# A helical minibinder against a DUF7344 protein, side chain by side chain

The surface covered on this target, a DUF7344 domain-containing protein from Halobacteria, was mostly helical. It combined a strip of aliphatic side chains and histidines with many charged residues, and a 63-residue minibinder lay across it with two helices. Every structure and binding outcome here came from prediction, and nothing was measured.

Target sequence: MVTVDRAEWDEIYAALARDERRELLRYLKDVQVAQFEEVAQHLLKRENGSAEEKFDAMRIRLHHVHLPKLVETGVLTWDSHQNLVRLTTLGSQLPDELTDPSMIPSPSAGDKKQALD

Starting binder: SAEDEEKLDRIKEKVIDKLVKIYLKELKAAGVGPKEAYNITYKKIEKTLKIVVKAYEEYLKRR

In silico complex, binder last:
Amino acid sequence: MVTVDRAEWDEIYAALARDERRELLRYLKDVQVAQFEEVAQHLLKRENGSAEEKFDAMRIRLHHVHLPKLVETGVLTWDSHQNLVRLTTLGSQLPDELTDPSMIPSPSAGDKKQALD
Amino acid sequence: SAEDEEKLDRIKEKVIDKLVKIYLKELKAAGVGPKEAYNITYKKIEKTLKIVVKAYEEYLKRR
């Protein structure tokens, strides 16, 4: 078990105030490790539009805004040389409630159409 | 503060979104391939973001 002091918890809460970062952590809790571009593509699917331009913008935002914030808290690691994003032990131990304000069924492929389509 | 950091993150995102559109259009028109255009755009934006961060930090010191 990873021990976290009060100030570190405040940083984690602040990092998870953004929906994009909560979804990023939710995704990593499901897959454990992902290529950087897979993370960007996942986040893009939640936005309207899938144009190549929006994907490039998402990659740059992920690189400069979202991943640095989450890596700083210790919930993820990012190896930019191998282009891998990994859930840490700390990240895996965080309560799911921090990442999902509603108890919607698992993101498995089966029945997600009911939520949006 | 957490509020100040969130404002900076929002500023960074707006800068990224605007500059990606400008730079990729210019590079595509110049015949640059997609991979190279992304790399050039990324580097230009990285430099701009460093300037934005520094300016925002100076703003916070004077507030």

Each design made one or two binder replacements in the current lead, meaning the best design up to that point, and was compared with it.

## Helix 2 over the target's Ile60 and histidines

I45Y was predicted to bind far more weakly, so the starting binder remained the current lead. Binder Ile45 had rested against target Ile60, whereas the tyrosine variant could not be placed reliably. A large ring with a polar tip was probably a poor fit for this aliphatic contact.

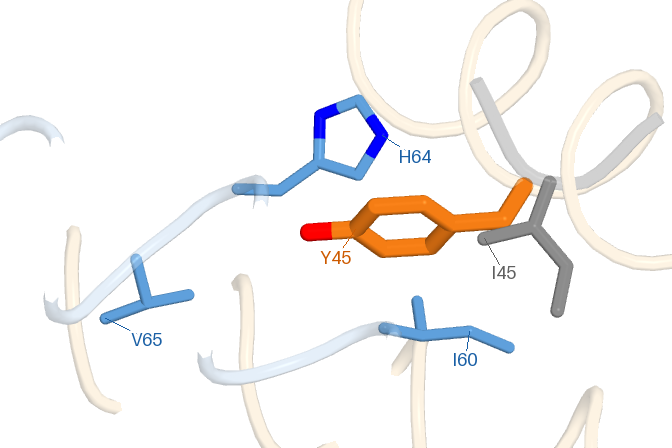
I45Y beside target Ile60, His64 and Val65, with the old side chain in gray, the new one in orange and target residues in blue. Here and below, any dashes link polar atoms that lie close in one sampled model; a bond that most other predictions lack is treated as absent in the text.

Y42F was predicted to bind much more tightly and became the current lead. Binder Tyr42 had hydrogen-bonded to target His63 and leaned on both His63 and His64, while phenylalanine kept the His63 packing. The hydroxyl may have cost more to strip of water than its bond repaid, though the contacts alone did not explain the gain.

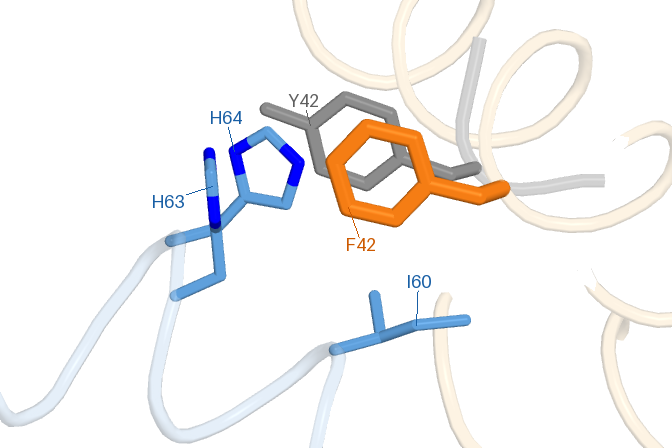
Y42F with target Ile60, His63 and His64.

For Y38D, the prediction was severely damaging. Binder Tyr38 had spanned target Asp56, Arg59 and Ile60, and no dependable complex emerged with aspartate. It likely removed a broad packing surface while bringing a negative charge toward Asp56.

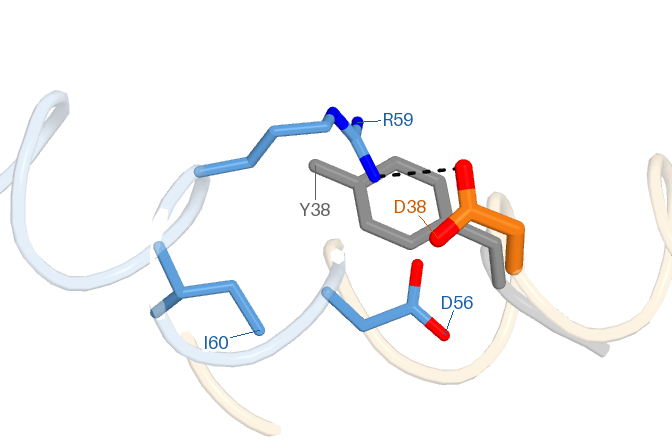
Y38D with target Asp56, Arg59 and Ile60.

Y38I/T41W gave far weaker predicted binding. The binder lost the Tyr38 ring and gained a bulky one at Thr41, which had only grazed target Ile60. With the resulting placement uncertain, neither replacement could be blamed individually.

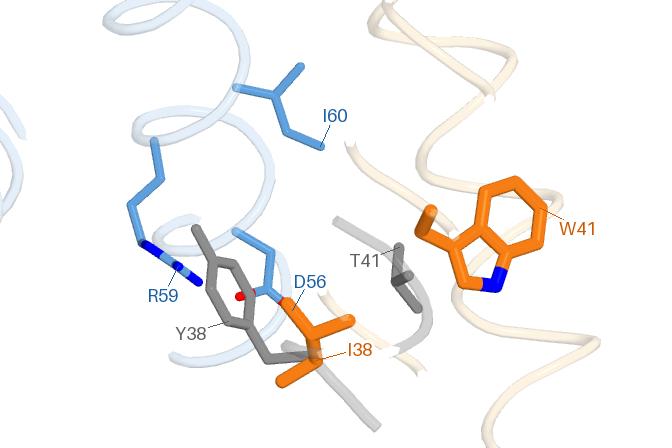
Y38I/T41W near target Asp56, Arg59 and Ile60.

T41S was predicted to be tolerated, with essentially no change, and was not carried forward. Serine gave up the faint contact with target Ile60, and a salt bridge appeared between binder Lys28 and target Glu52. The threonine methyl seemed to contribute little.

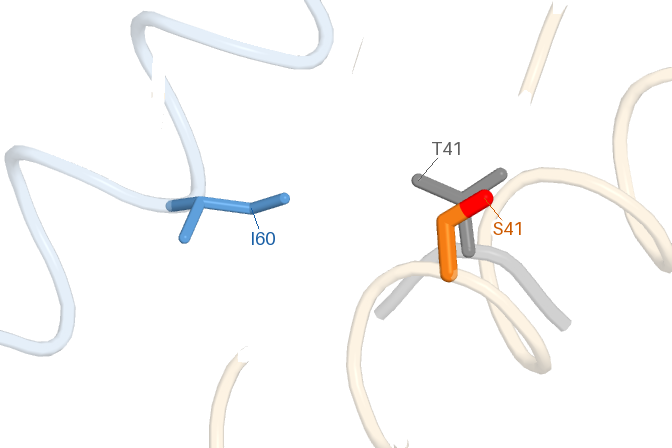
T41S next to target Ile60.

## The N-terminal end and the central strip

A2L/E6D was predicted to be advantageous and took over as the current lead. Neither binder Ala2 nor Glu6 had held a steady contact in the Y42F design, although Glu6 formed salt bridges in the starting complex. Leu2 now lay against target Asp10, Glu11 and Ala14, and binder Asp6 paired with target Arg18. Added nonpolar surface and a better-placed carboxylate were both plausible contributors.

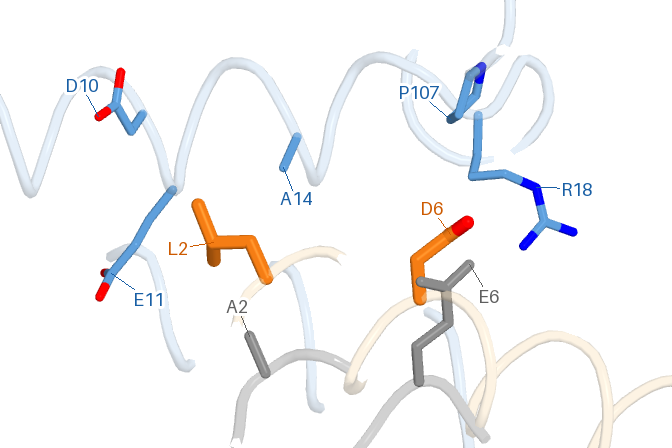
A2L/E6D with target Asp10, Glu11, Ala14 and Arg18.

With I16H/L49M, the binder was predicted to bind much more weakly. Its Ile16 had sat against target Ile60 and Arg61, and its Leu49 against target His64, but the variant had no well-defined binding mode. A polar imidazole may have suited that packing poorly, although the methionine could also have mattered.

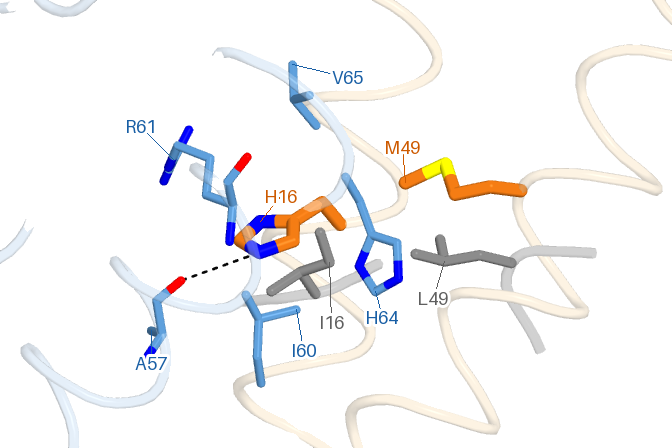
I16H/L49M among target Ala57, Ile60, Arg61, His64 and Val65.

L2P/R10K was predicted to be damaging. Proline lost the contacts that binder Leu2 had made, and lysine only brushed target Arg18, against which binder Arg10 had packed. Farther away, binder Leu24 lost its contact with target Glu53. The result was consistent with useful packing at the N-terminal end, without isolating either position.

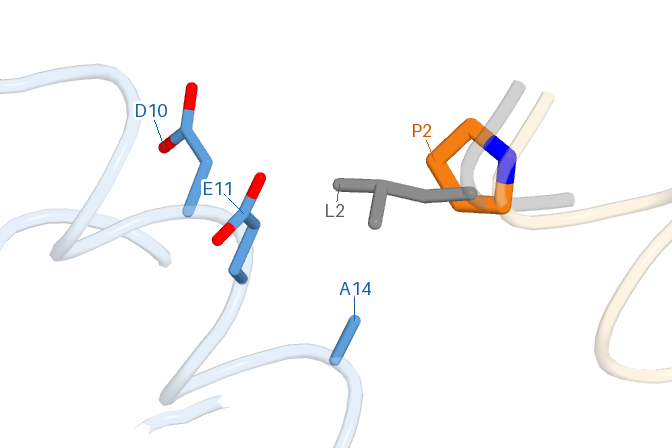
L2P with target Asp10, Glu11 and Ala14.

Y38F/L49E came out far weaker in predicted binding, and the model offered no trustworthy arrangement. Phenylalanine preserved the ring that had covered target Asp56, Arg59 and Ile60, while glutamate put a charge where leucine had met target His64. That charge was a reasonable suspect, but the missing hydroxyl could not be ruled out.

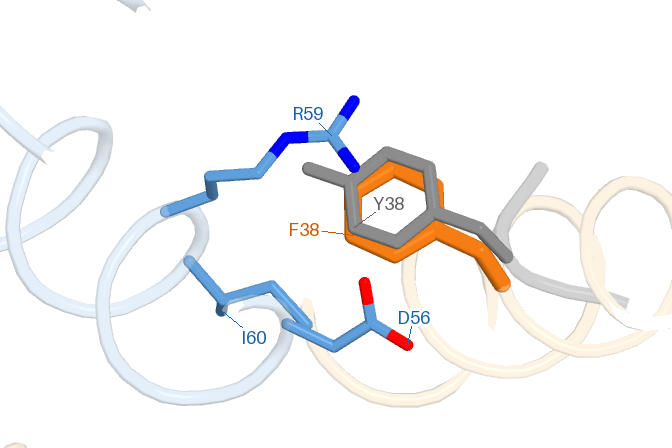
Y38F beside target Asp56, Arg59 and Ile60.

D6N/I16T was predicted to be strongly damaging. Neutral binder Asn6 lost the salt bridge to target Arg18 and merely skimmed Ala14, while binder Thr16 kept target Arg61 but lost Ile60. Binder Asp9 and Lys12 also left target Val65, and Asp9 lost its salt bridge to target Arg21. New packing by binder Asp9 on target Lys69, and by binder Val20 on target Ile60, apparently did not compensate.

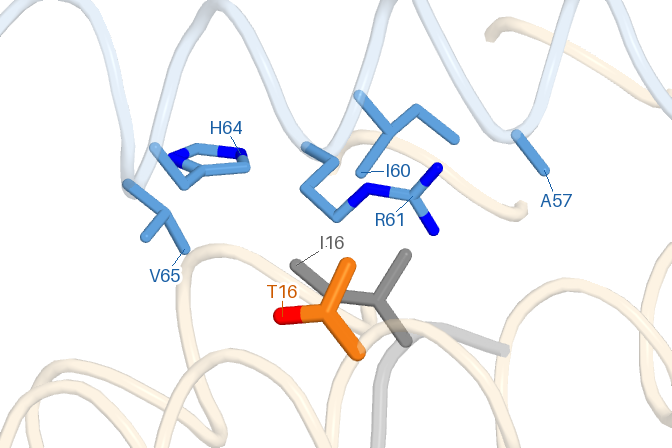
I16T with target Ala57, Ile60, Arg61, His64 and Val65.

The I16M/P34H design was predicted to bind far more weakly. Binder Pro34 had scarcely reached target Glu52, and the variant's placement was too uncertain to read new contacts. Flexible methionine may have fitted target Ile60 and Arg61 less well than branched isoleucine, or losing proline may have altered the start of helix 2.

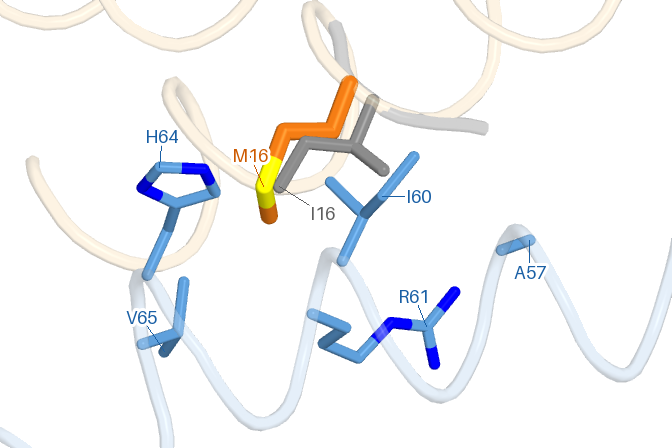
I16M near target Ala57, Ile60, Arg61, His64 and Val65.

## Along the target helix from Glu53 to His64

T41L/F42M led to weaker predicted binding. Binder Leu41 made fuller contact with target Ile60 than threonine had, and binder Met42 reached target Ile60, His63 and His64, where phenylalanine had met only His63. However, binder Asp6 lost its salt bridge to target Arg18. That loss, or the exchange of a rigid ring for a flexible chain, may have outweighed the extra packing.

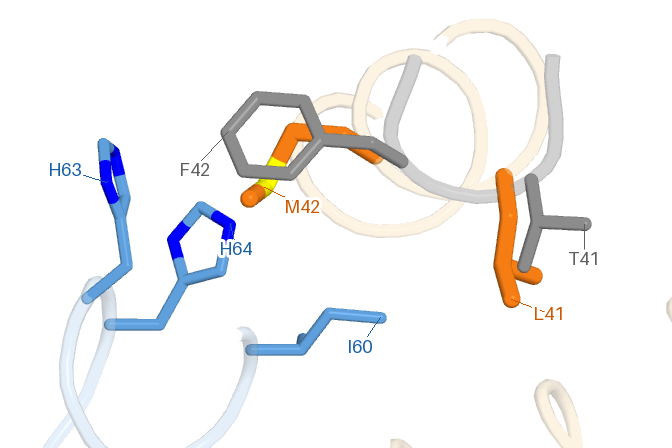
T41L/F42M with target Ile60, His63 and His64.

D17N/L24N was predicted to bind more tightly, making it the current lead. The salt bridge from binder Asp17 to target Arg61 became a hydrogen bond from Asn17. Binder Asn24 only lightly touched target Glu53 and Asp56, where leucine had packed. Leaving those carboxylates more exposed to water might have helped, but the contacts gave no clear explanation, and neither replacement was tested alone.

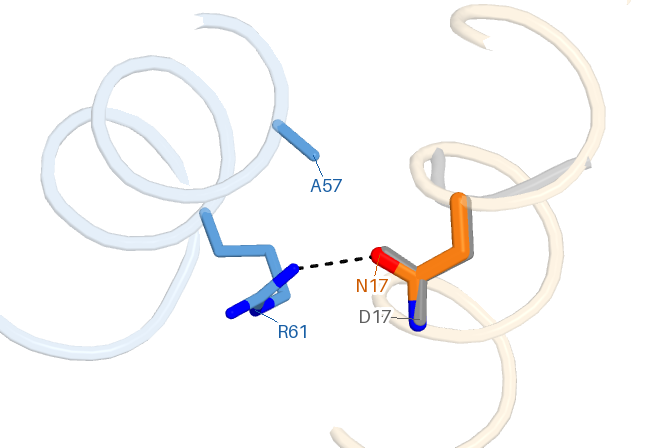
D17N beside target Ala57 and Arg61.

For N24T/Y38L, the predicted effect was damaging. Binder Thr24 stayed as marginal to target Glu53 and Asp56 as asparagine had been. Binder Leu38 retained target Asp56 and Arg59 but no longer reached Ile60, suggesting that the span of tyrosine mattered, though the threonine could have contributed.

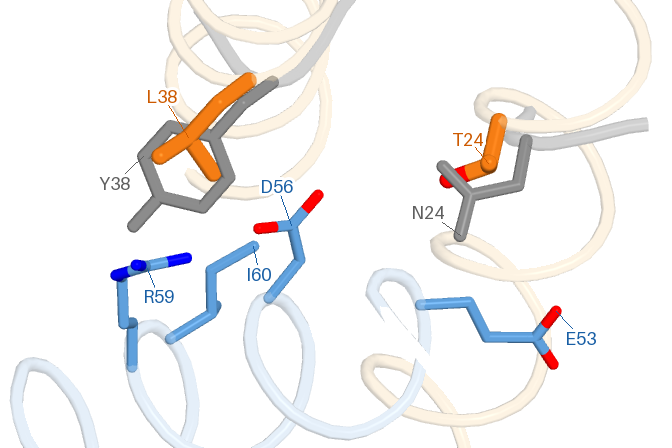
N24T/Y38L with target Glu53, Asp56, Arg59 and Ile60.

F42Y/E46P was predicted to bind much more weakly. In the current lead, binder Phe42 contacted target His63 and His64, and binder Glu46 also met His64, but the variant yielded no convincing complex. It restored a hydroxyl disfavored earlier and put proline within helix 2, where it probably disrupted backbone hydrogen bonding.

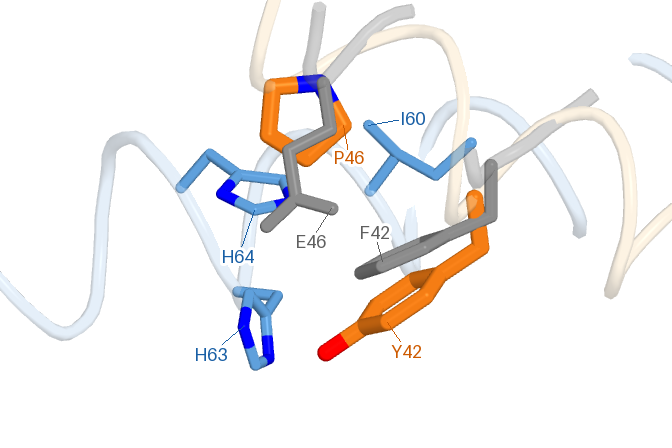
F42Y/E46P near target Ile60, His63 and His64.

N24Y/V52I was predicted to be damaging. Binder Tyr24 packed against target Glu53 and Asp56 and hydrogen-bonded to Asp56, while binder Lys21 lost its Glu53 contact. Binder position 52 had no persistent target contact with either side chain. As with leucine at 24, covering the acidic pair may have been costly, although an effect of Ile52 within the binder remained possible.

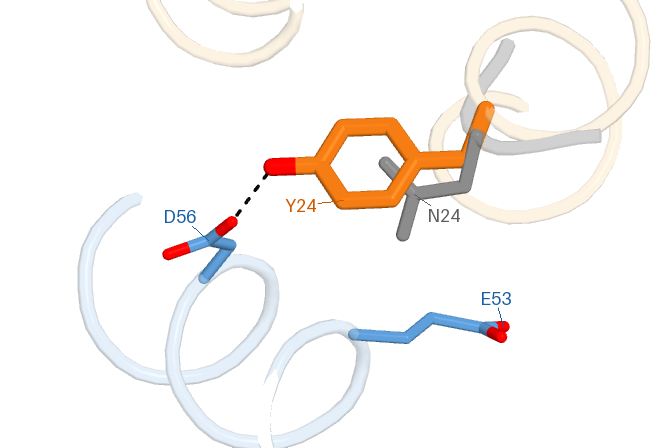
N24Y with target Glu53 and Asp56.

## The whole interface

The best design overall carried A2L/E6D/D17N/L24N/Y42F. It was predicted to bind far more tightly than the starting binder, with a confidently modelled interface.

Final binder: SLEDEDKLDRIKEKVINKLVKIYNKELKAAGVGPKEAYNITFKKIEKTLKIVVKAYEEYLKRR

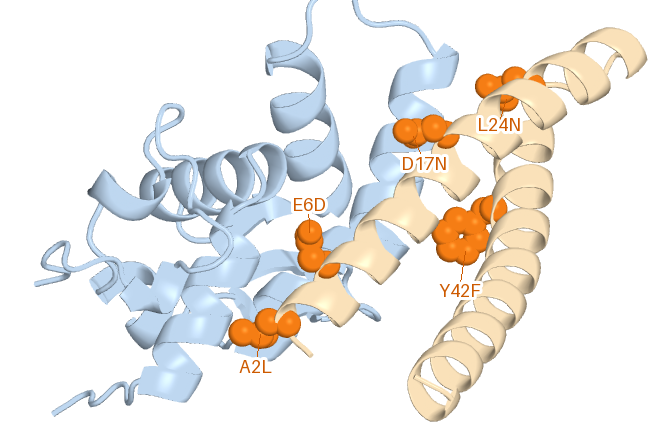
The whole final complex, with the target in pale blue, the binder in pale orange and side chains that differ from the start as orange spheres.

The predictions favored a closely fitted nonpolar center: binder Ile16 and Ile45 against target Ile60, binder Leu49 against target His64, and two binder rings, Tyr38 across target Asp56, Arg59 and Ile60 and Phe42 on target His63 and His64.

Around that center, they favored leucine at binder position 2 together with aspartate at 6, facing target Ala14 and Arg18 respectively. Asparagines were preferred at binder positions 17 and 24, near target Arg61 and the acidic pair Glu53 and Asp56. Both preferences rested on paired replacements. Binder Glu5, Asp9 and Glu13 supplied further salt bridges among target Arg18, Arg21 and Lys69, but were never varied.

The predictions argued against tyrosine at binder positions 42 and 45 and aspartate at 38. With less certainty about the individual cause, they also disfavored every other design that replaced Ile16, Tyr38 or Leu49, introduced a proline, or put a large side chain at 24. Extra contacts alone were a poor guide to tighter predicted binding.